The target was a DUF1376 domain-containing protein from Acinetobacter.

Target sequence: MKDISPLIVPPLVPNLVVPPLVPPKCDLTSFHFLAIEVNNFLSSLEWISFNYVEKVAFFNLLLKSWHQIPCSSLPNDDVLLKHFSGVGQKWGKIKENVLSGWVLASDGRYYHPYVAKRALEAWLIKLNASLDANKGNEKRWNVSIDSSELLADLEEALQCLKILNPTSKTLESHVLKAIVRANKHIDNYVNLSRGDPNINKHNQTKKILNKKEDINASWERNDLTSQILESKRKN

Starting nanobody, numbered sequentially: EVQLVESGGGLVQPGRSLTLSCAASGSTLFAAIVGWYRQAPGKQRELVAAIRLSIIEYADSVKGRFTISRDNAKNSIYLQMNSLRPEDTALYYCARESTSNRDKLYWGQGTQVTVSS

Folding the sequences together gives this model.
């Protein structure tokens, strides 16, 4: 439709670029259960609005995304999505409605915010278990282990959580506590290495590796995700 | 069915502040692109601010003066308008992206903001 005065042109829908809702490393294939908050799920406007075919497709996609890498994601590939949906040729008519709650992120993959929140919860469990294992192995083998990579992974998870659900104080608090634990562990590691030449050599190697991970975990990094987050912080 | 209800408009003096509210029913706002548009007499409807998750965009004319926010528990968005100017006078609309369409928006009824002495 064309209007000539006052130029009644349909307003543009803004193109808000969203980074991946979970860290790229988020692999939860060892976690066999997706937790569903029953009342929240059944009463969600998304779920209520679906007809039978749409509910089947949506639920299949939701479950399929759990073991994708990263967790909570799906490929932007209509052939694969049709297959995952389980509804065959009916997919074409319903796909826009079923995918309406999924976010196409800057990595070209769809993410569902509900599954992403569950994934971040499980990812935190996995990262805390890794930190516990490092501490246990230090005692068992009388060695020092650098947890700088775990710190970087925790910081990346925090950035994802801030985009996904900035009001989720419980999960944010748990991530922040894990970051404190990891920093204490790194500080102890650094202090021990100052008195031991062999530990100092190990620390230099870990600093090189962690420098790459720190770039990925900081919202001040120069990758696309960091640039998006940094831009929004200054607004 | 999506319903959007704006409130908070009124007559204010230049330099003052005003907060607009938009309550939604029939669909969650959290994952959707939602925002505020405005239309002054004789002009086209234009974007003021939009939000999706925690990602926000502002029109250049309002950056630093207006703030969009969302309360997920109330399924509502807000527009805090500071340092209001006469050129901010317009009918303000809450809008949400359509689930079914190519660049269509669901609209509220609009709330009038008038900035004058």
């Amino acid at each position: 439709m064309k209007d000539i005065s006052p130029l009644i042109v349909p307003p543009l829908v803004p193109n808000l670029v969203v980074p991946p809702l979970v860290p790229p490393k988020c692999d939860l294939t060892s976690f066999h259960f997706l937790a569903i908050e029953v009342n929240n799920f059944l009463s969600s406007l998304e779920w209520i609005s679906f007809n039978y075919v749409e509910k089947v497709a949506f639920f299949n996609l939701l479950l399929k995304s759990w073991h994708q890498i990263p967790c909570s994601s799906l490929p932007n590939d209509d052939v694969l999505l049709k297959h995952f949906s389980g509804v065959g040729q009916k997919w074409g008519k319903i796909k826009e409605n079923v995918l309406s709650g999924w976010v196409l992120a800057s990595d070209g993959r769809y993410y569902h915010p509900y599954v992403a929140k569950r994934a971040l919860e499980a990812w935190l469990i996995k990262l805390n278990a890794s930190l516990d294992a490092n501490k246990g192995n230090e005692k068992r083998w009388n060695v020092s282990i650098d947890s700088s990579e775990l710190l970087a992974d925790l910081e990346e998870a925090l950035q994802c959580l801030k985009i996904l659900n900035p009001t989720s104080k419980t999960l944010e608090s748990h991530v922040l506590k894990a970051i404190v634990r990891a920093n204490k562990h790194i500080d102890n590691y650094v202090n021990l290495s100052r008195g031991d030449p062999n530990i100092n050599k190990h620390n230099q190697t870990k600093k090189i590796l962690n420098k790459k991970e720190d770039i990925n975990a900081s919202w001040e990094r120069n990758d696309l995700t960091s640039q998006i987050l940094e831009s929004k912080r200054k607004n | 069915e999506v319903q959007l209800v704006e409130s908070g408009g009124g007559l204010v003096q230049p330099g003052r502040s005003l907060t607009l509210s938009c309550a939604a029913s029939g669909s969650t706002l959290f994952a959707a692109i939602v925002g505020w548009y405005r239309q002054a007499p004789g002009k086209q409807r234009e974007l003021v601010a939009a939000i999706r998750l925690s990602i926000i965009e502002y029109a250049d004319s309002v950056k630093g003066r207006f703030t969009i926010s969302r309360d997920n528990a109330k399924n509502s968005i807000y527009l805090q308008m500071n340092s209001l100017r006469p050129e901010d006078t317009a009918l303000y609309y809450c809008a949400r992206e359509s689930t079914s369409n190519r660049d269509k928006l669901y609209w509220g009824q609009g709330t009038q903001v008038t900035v004058s002495s």

The structures and binding effects described here all came from computation, and none was measured.

Round 1 made the CDR2 swap A50R, which was predicted to be harmful relative to the starting baseline. The alanine had rested against target P14, and with arginine the binder could not be placed reliably. A long, charged side chain probably suited that proline ring poorly.

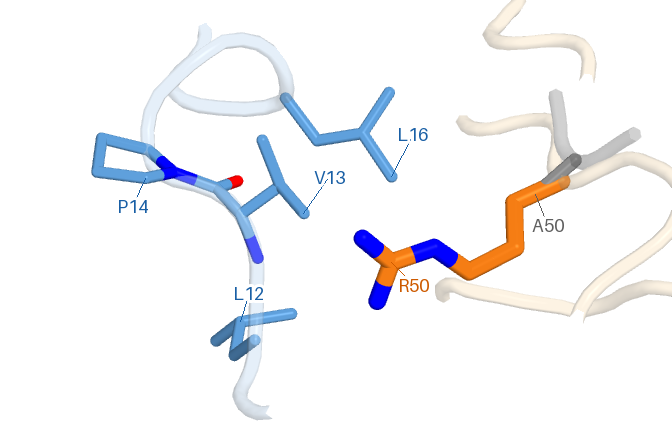
A50R near target L12, V13, P14 and L16, with the old side chain gray, the new one orange and target residues blue. In every panel, a dashed line is a polar contact in that particular model; the description keeps to bonds found in a majority of the models.

In round 2, I56T in CDR2 was predicted to be harmless but no improvement, so the baseline stood. Both side chains only grazed target L16, apparently leaving little to gain or lose.

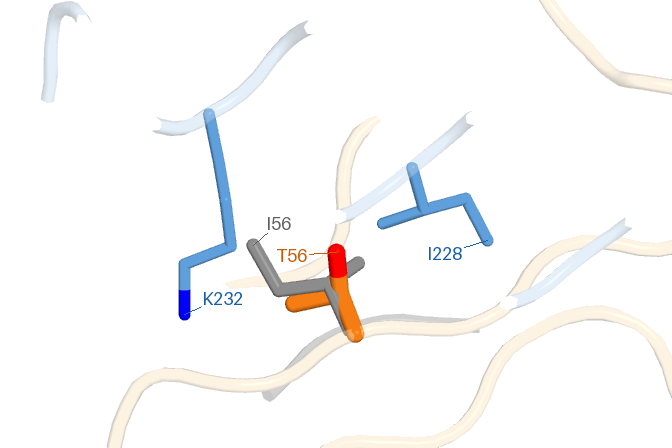
I56T, shown with target I228 and K232.

Round 3 tried A50I, and the model made this variant far less likely to bind. No dependable pose replaced alanine's contact with target P14. Since isoleucine is nonpolar, size seemed a better explanation than charge for both results here.

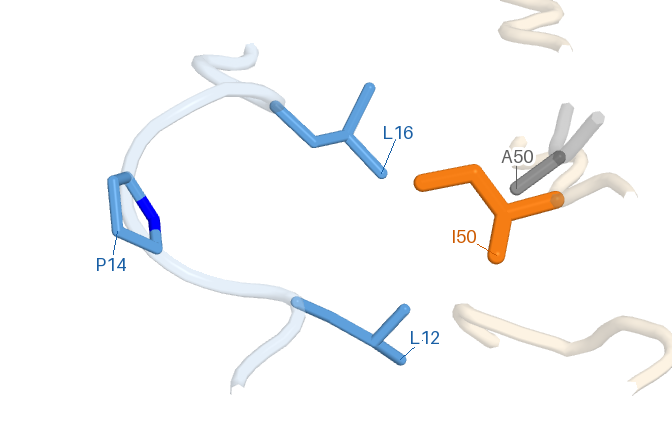
A50I, shown with target L12, P14 and L16.

The CDR3 pair S100H/K104I, in round 4, was predicted to destabilize the complex. Binder S100 had brushed target E96, while binder K104 had no consistent partner. The variant's placement was uncertain, and those sparse contacts did not explain the loss.

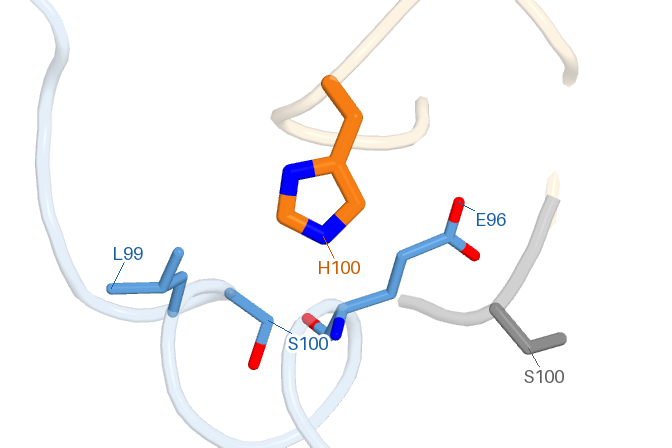
S100H overlaid on the earlier pose, with target E96, L99 and S100.

Round 5 combined I51M/I55K in CDR2 and was predicted to be very harmful. Binder I51 had scarcely reached target L16, whereas I55 had lain against target L16 and I163. Putting a charge among those hydrocarbons was a plausible cost, but the pose was unreliable and neither swap was isolated.

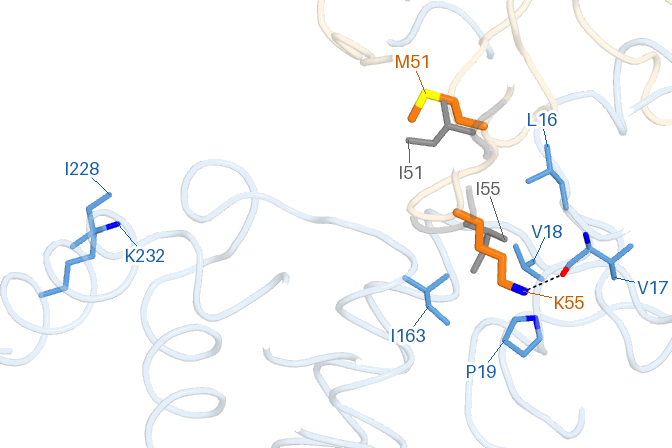
I51M/I55K, with target residues including L16, V18 and I163.

In round 6, I55T alone was predicted to destabilize the complex severely, leaving no trustworthy pose. Threonine keeps isoleucine's branching but is shorter and polar, which suggested that target L16 and I163 needed a substantial nonpolar partner.

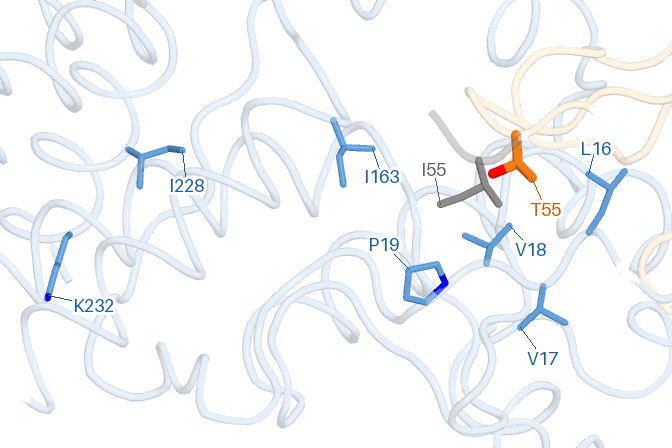
I55T, with target residues including L16, V18 and I163.

Round 7 brought L53Y in CDR2, and binding became much less likely by the model. Leucine had nestled against target L21 and I163, but the tyrosine variant found no convincing position. Its rigid ring and hydroxyl may have fitted that aliphatic patch badly.

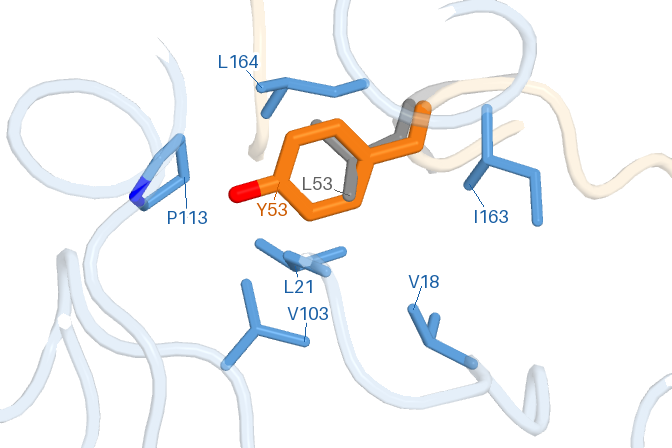
L53Y overlaid on the earlier pose, with target residues including L21, I163 and L164.

Round 8, S100V in CDR3, was predicted to be helpful and became the baseline. Where serine had only skimmed target E96, valine packed against both E96 and L99. Its methyl groups presumably covered the leucine and the hydrocarbon stem of the glutamate better than a small hydroxyl could.

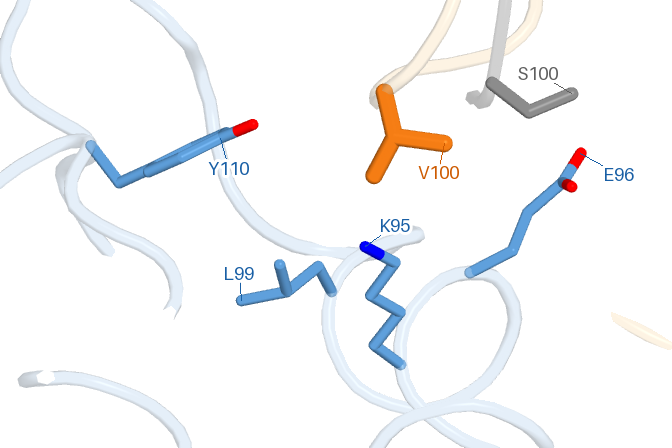
S100V, with the old binder overlaid on the new pose, beside target K95, E96, L99 and Y110.

Round 9 repeated I56T on this baseline, and it was again predicted to be harmless. Contact with target L16 remained marginal, and the swap was not kept.

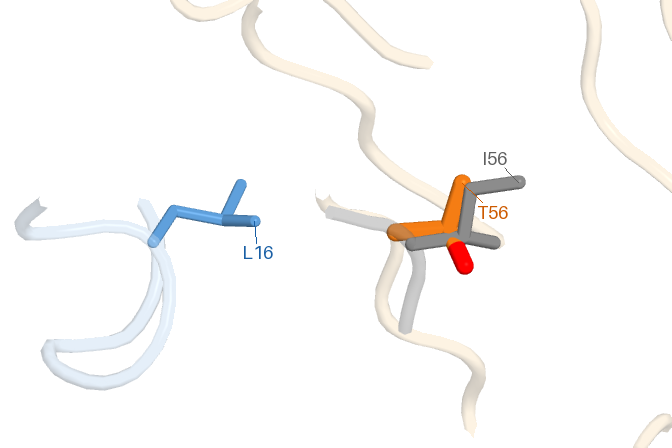
I56T beside target L16.

In round 10, F30Y/L53N was predicted to be strongly destabilizing. Binder F30, in CDR1, had leaned on target P113, and L53 in this baseline had met target I163 and L164. Both swaps added polar groups at nonpolar contacts, so either could have been responsible, and no reliable pose emerged to distinguish them.

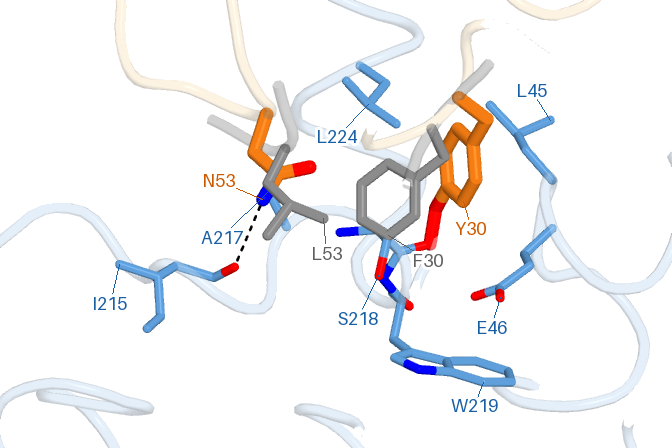
F30Y/L53N, with target residues including L45, E46 and W219.

Round 11 made T99I in CDR3, leaving the nanobody less likely to bind by the model. Threonine had packed against target L99 and Y110 and hydrogen-bonded to the backbone of target S100. Isoleucine touched target L99 and S100 but lost Y110 and the hydrogen bond, and binder R96 lost its bond to the same backbone. Binder I33 gained packing on target P14, and binder Y37 a bond to the target L12 backbone, but these apparently could not compensate.

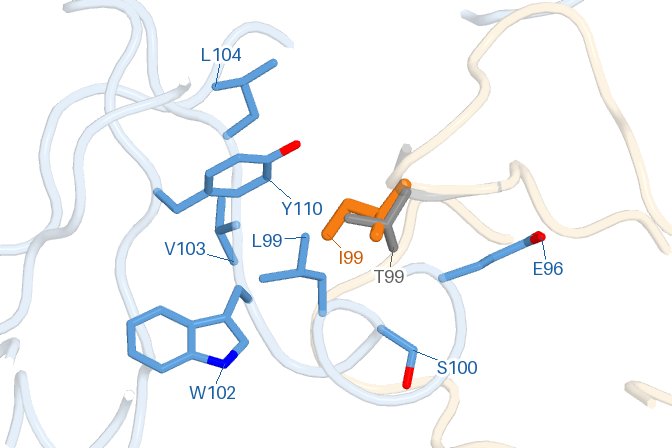
T99I, with target residues including L99, S100 and Y110.

With I56V in round 12, the complex was predicted to be neither stabilized nor destabilized, and the baseline stayed. Valine, like isoleucine and threonine, hardly engaged target L16.

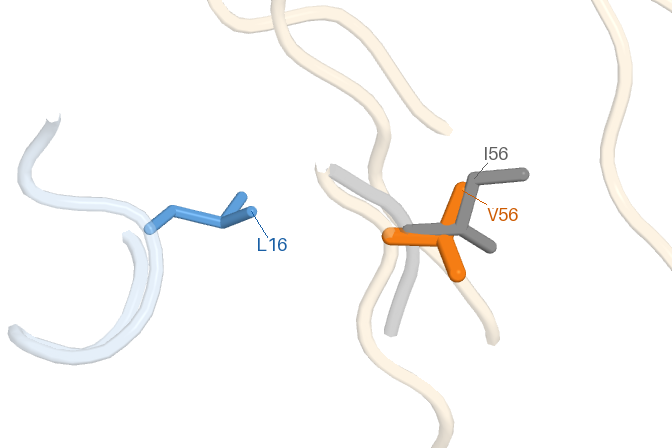
I56V beside target L16.

Round 13 tried A31N in CDR1, which was predicted to be harmful. Alanine had sat against target G101. Asparagine kept that contact, hydrogen-bonded to the glycine's backbone and reached target V103 and P113, while binder R52 gained a bond to the backbone of target L104. The added contacts did not account for the result, although stripping water from the amide may have cost more than they returned.

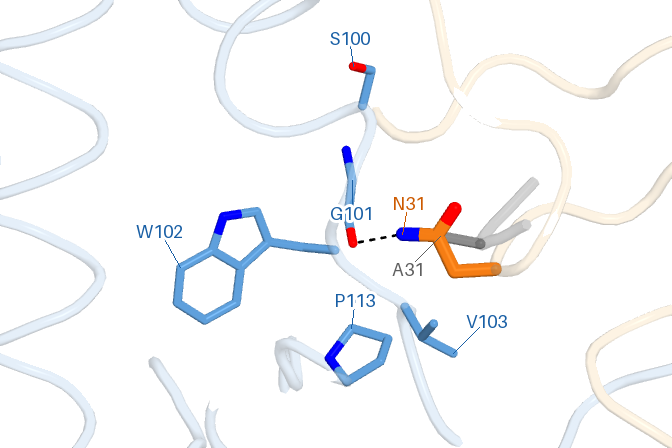
A31N, with target residues including G101, V103 and P113.

In round 14, R52W/I55L in CDR2 was predicted to stabilize the complex, and both swaps joined S100V in the baseline. Arginine had contacted target L16 and V18, and tryptophan extended this to P19, L21, V103 and I163. Binder position 55 left target L16 and V18 for W219 as the pose moved. Binder T28 picked up target E46, binder Y37 gained packing and a backbone hydrogen bond at target L12, and binder A31 lost target G101. Removing a charge from a hydrophobic patch may have helped, but neither swap could be credited alone.

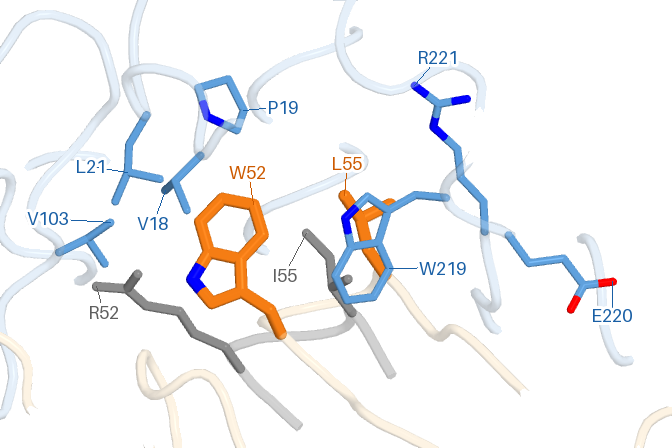
R52W/I55L, with target residues including V18, L21, V103 and W219.

Round 15 made W52A, which was more likely to bind by the model and was carried forward. Alanine gave up the tryptophan's broad contacts and only brushed target L16 and V18. The binder resettled, bringing its A31 onto target G101, I33 onto target P14 and framework R45 onto target L12. Meanwhile its I33, L53 and S54 lost target L16, L164 and P166, respectively. A small residue perhaps let the surrounding surface seat more comfortably.

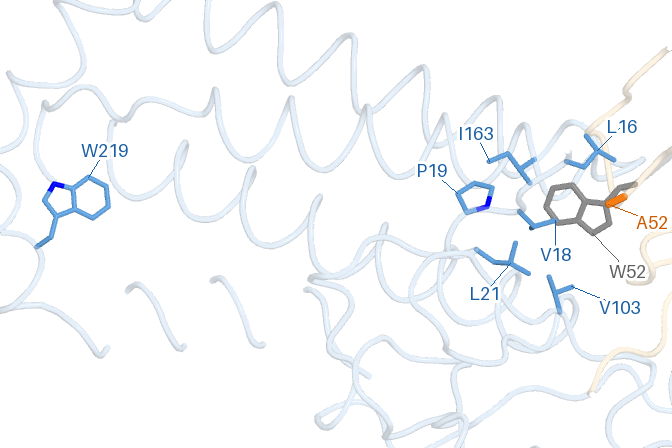
W52A, with target residues including L16, V18, V103 and I163.

The CDR1 pair S27V/F30M, in round 16, was predicted to be harmless without helping, and was not retained. Binder position 27 stayed peripheral, grazing target L45 as well as S100, while methionine made less contact with target P113 than phenylalanine had. The ring seemed dispensable, at least alongside the valine.

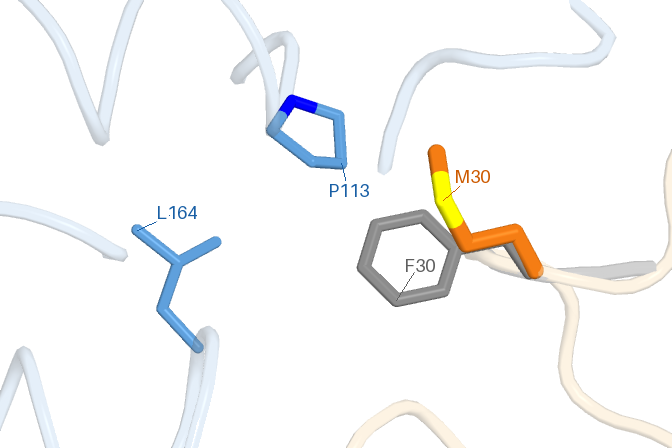
F30M beside target P113 and L164.

Round 17 tried A52Y, which was predicted to be very harmful. Tyrosine pressed against target L16, V18 and V103, where alanine had made little contact, and the pose moved. Binder I33 and L47 both left target P14, for L16 and L12 respectively, and binder R45 lost target L12, although binder S27 gained a hydrogen bond to target S100. As with tryptophan, the ring's own contacts seemed to come at its neighbours' expense.

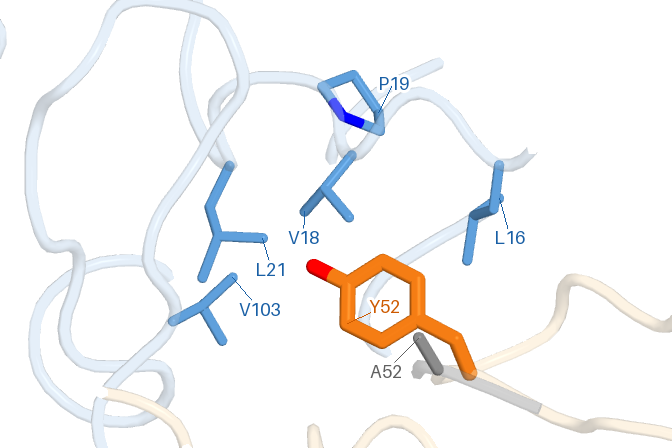
A52Y, shown with target L16, V18, P19, L21 and V103.

The best design was that of round 15, which differed from the start by R52A/I55L/S100V and was far more likely to bind by the model.

Final sequence: EVQLVESGGGLVQPGRSLTLSCAASGSTLFAAIVGWYRQAPGKQRELVAAIALSLIEYADSVKGRFTISRDNAKNSIYLQMNSLRPEDTALYYCARESTVNRDKLYWGQGTQVTVSS

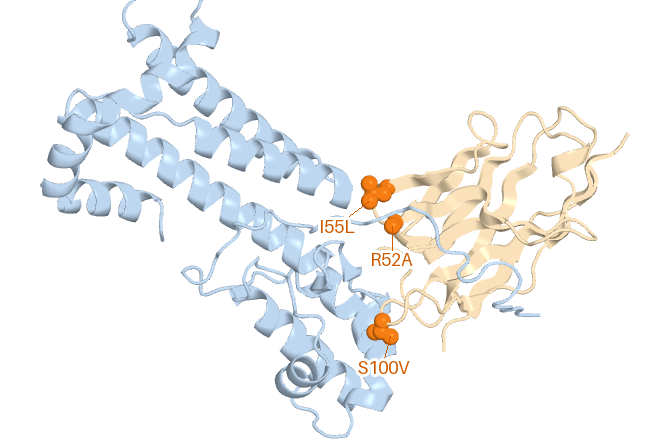
The whole final complex, with the target pale blue, the binder pale orange and the R52A/I55L/S100V side chains as orange spheres.

The predictions favored a largely nonpolar face secured by hydrogen bonds to the target's backbone. In the confidently modelled final interface, binder I33, L47 and A50 gathered around target P14, and binder Y37, R45 and W107 around target L12. Binder L53 and L55 shared target I163, also reaching target L21 and V18, respectively. Backbone bonds ran from binder S54 to target K162 and I163, from binder E57 to target N15 and L16, and from binder R96 and T99 to target S100. Binder S98 and Y106 hydrogen-bonded to target E96, which also formed a salt bridge with binder K104.

On the binder, the model preferred alanine at 31, 50 and 52, leucine at 53, an aliphatic residue at 55, hydrogen-bonding threonine at 99 and valine at 100, while position 56 tolerated the swaps tried. It disfavored bulk at 50, aromatic rings in place of alanine at 52, asparagine at 31, tyrosine at 53, polar residues at 55 and loss of the hydroxyl at 99.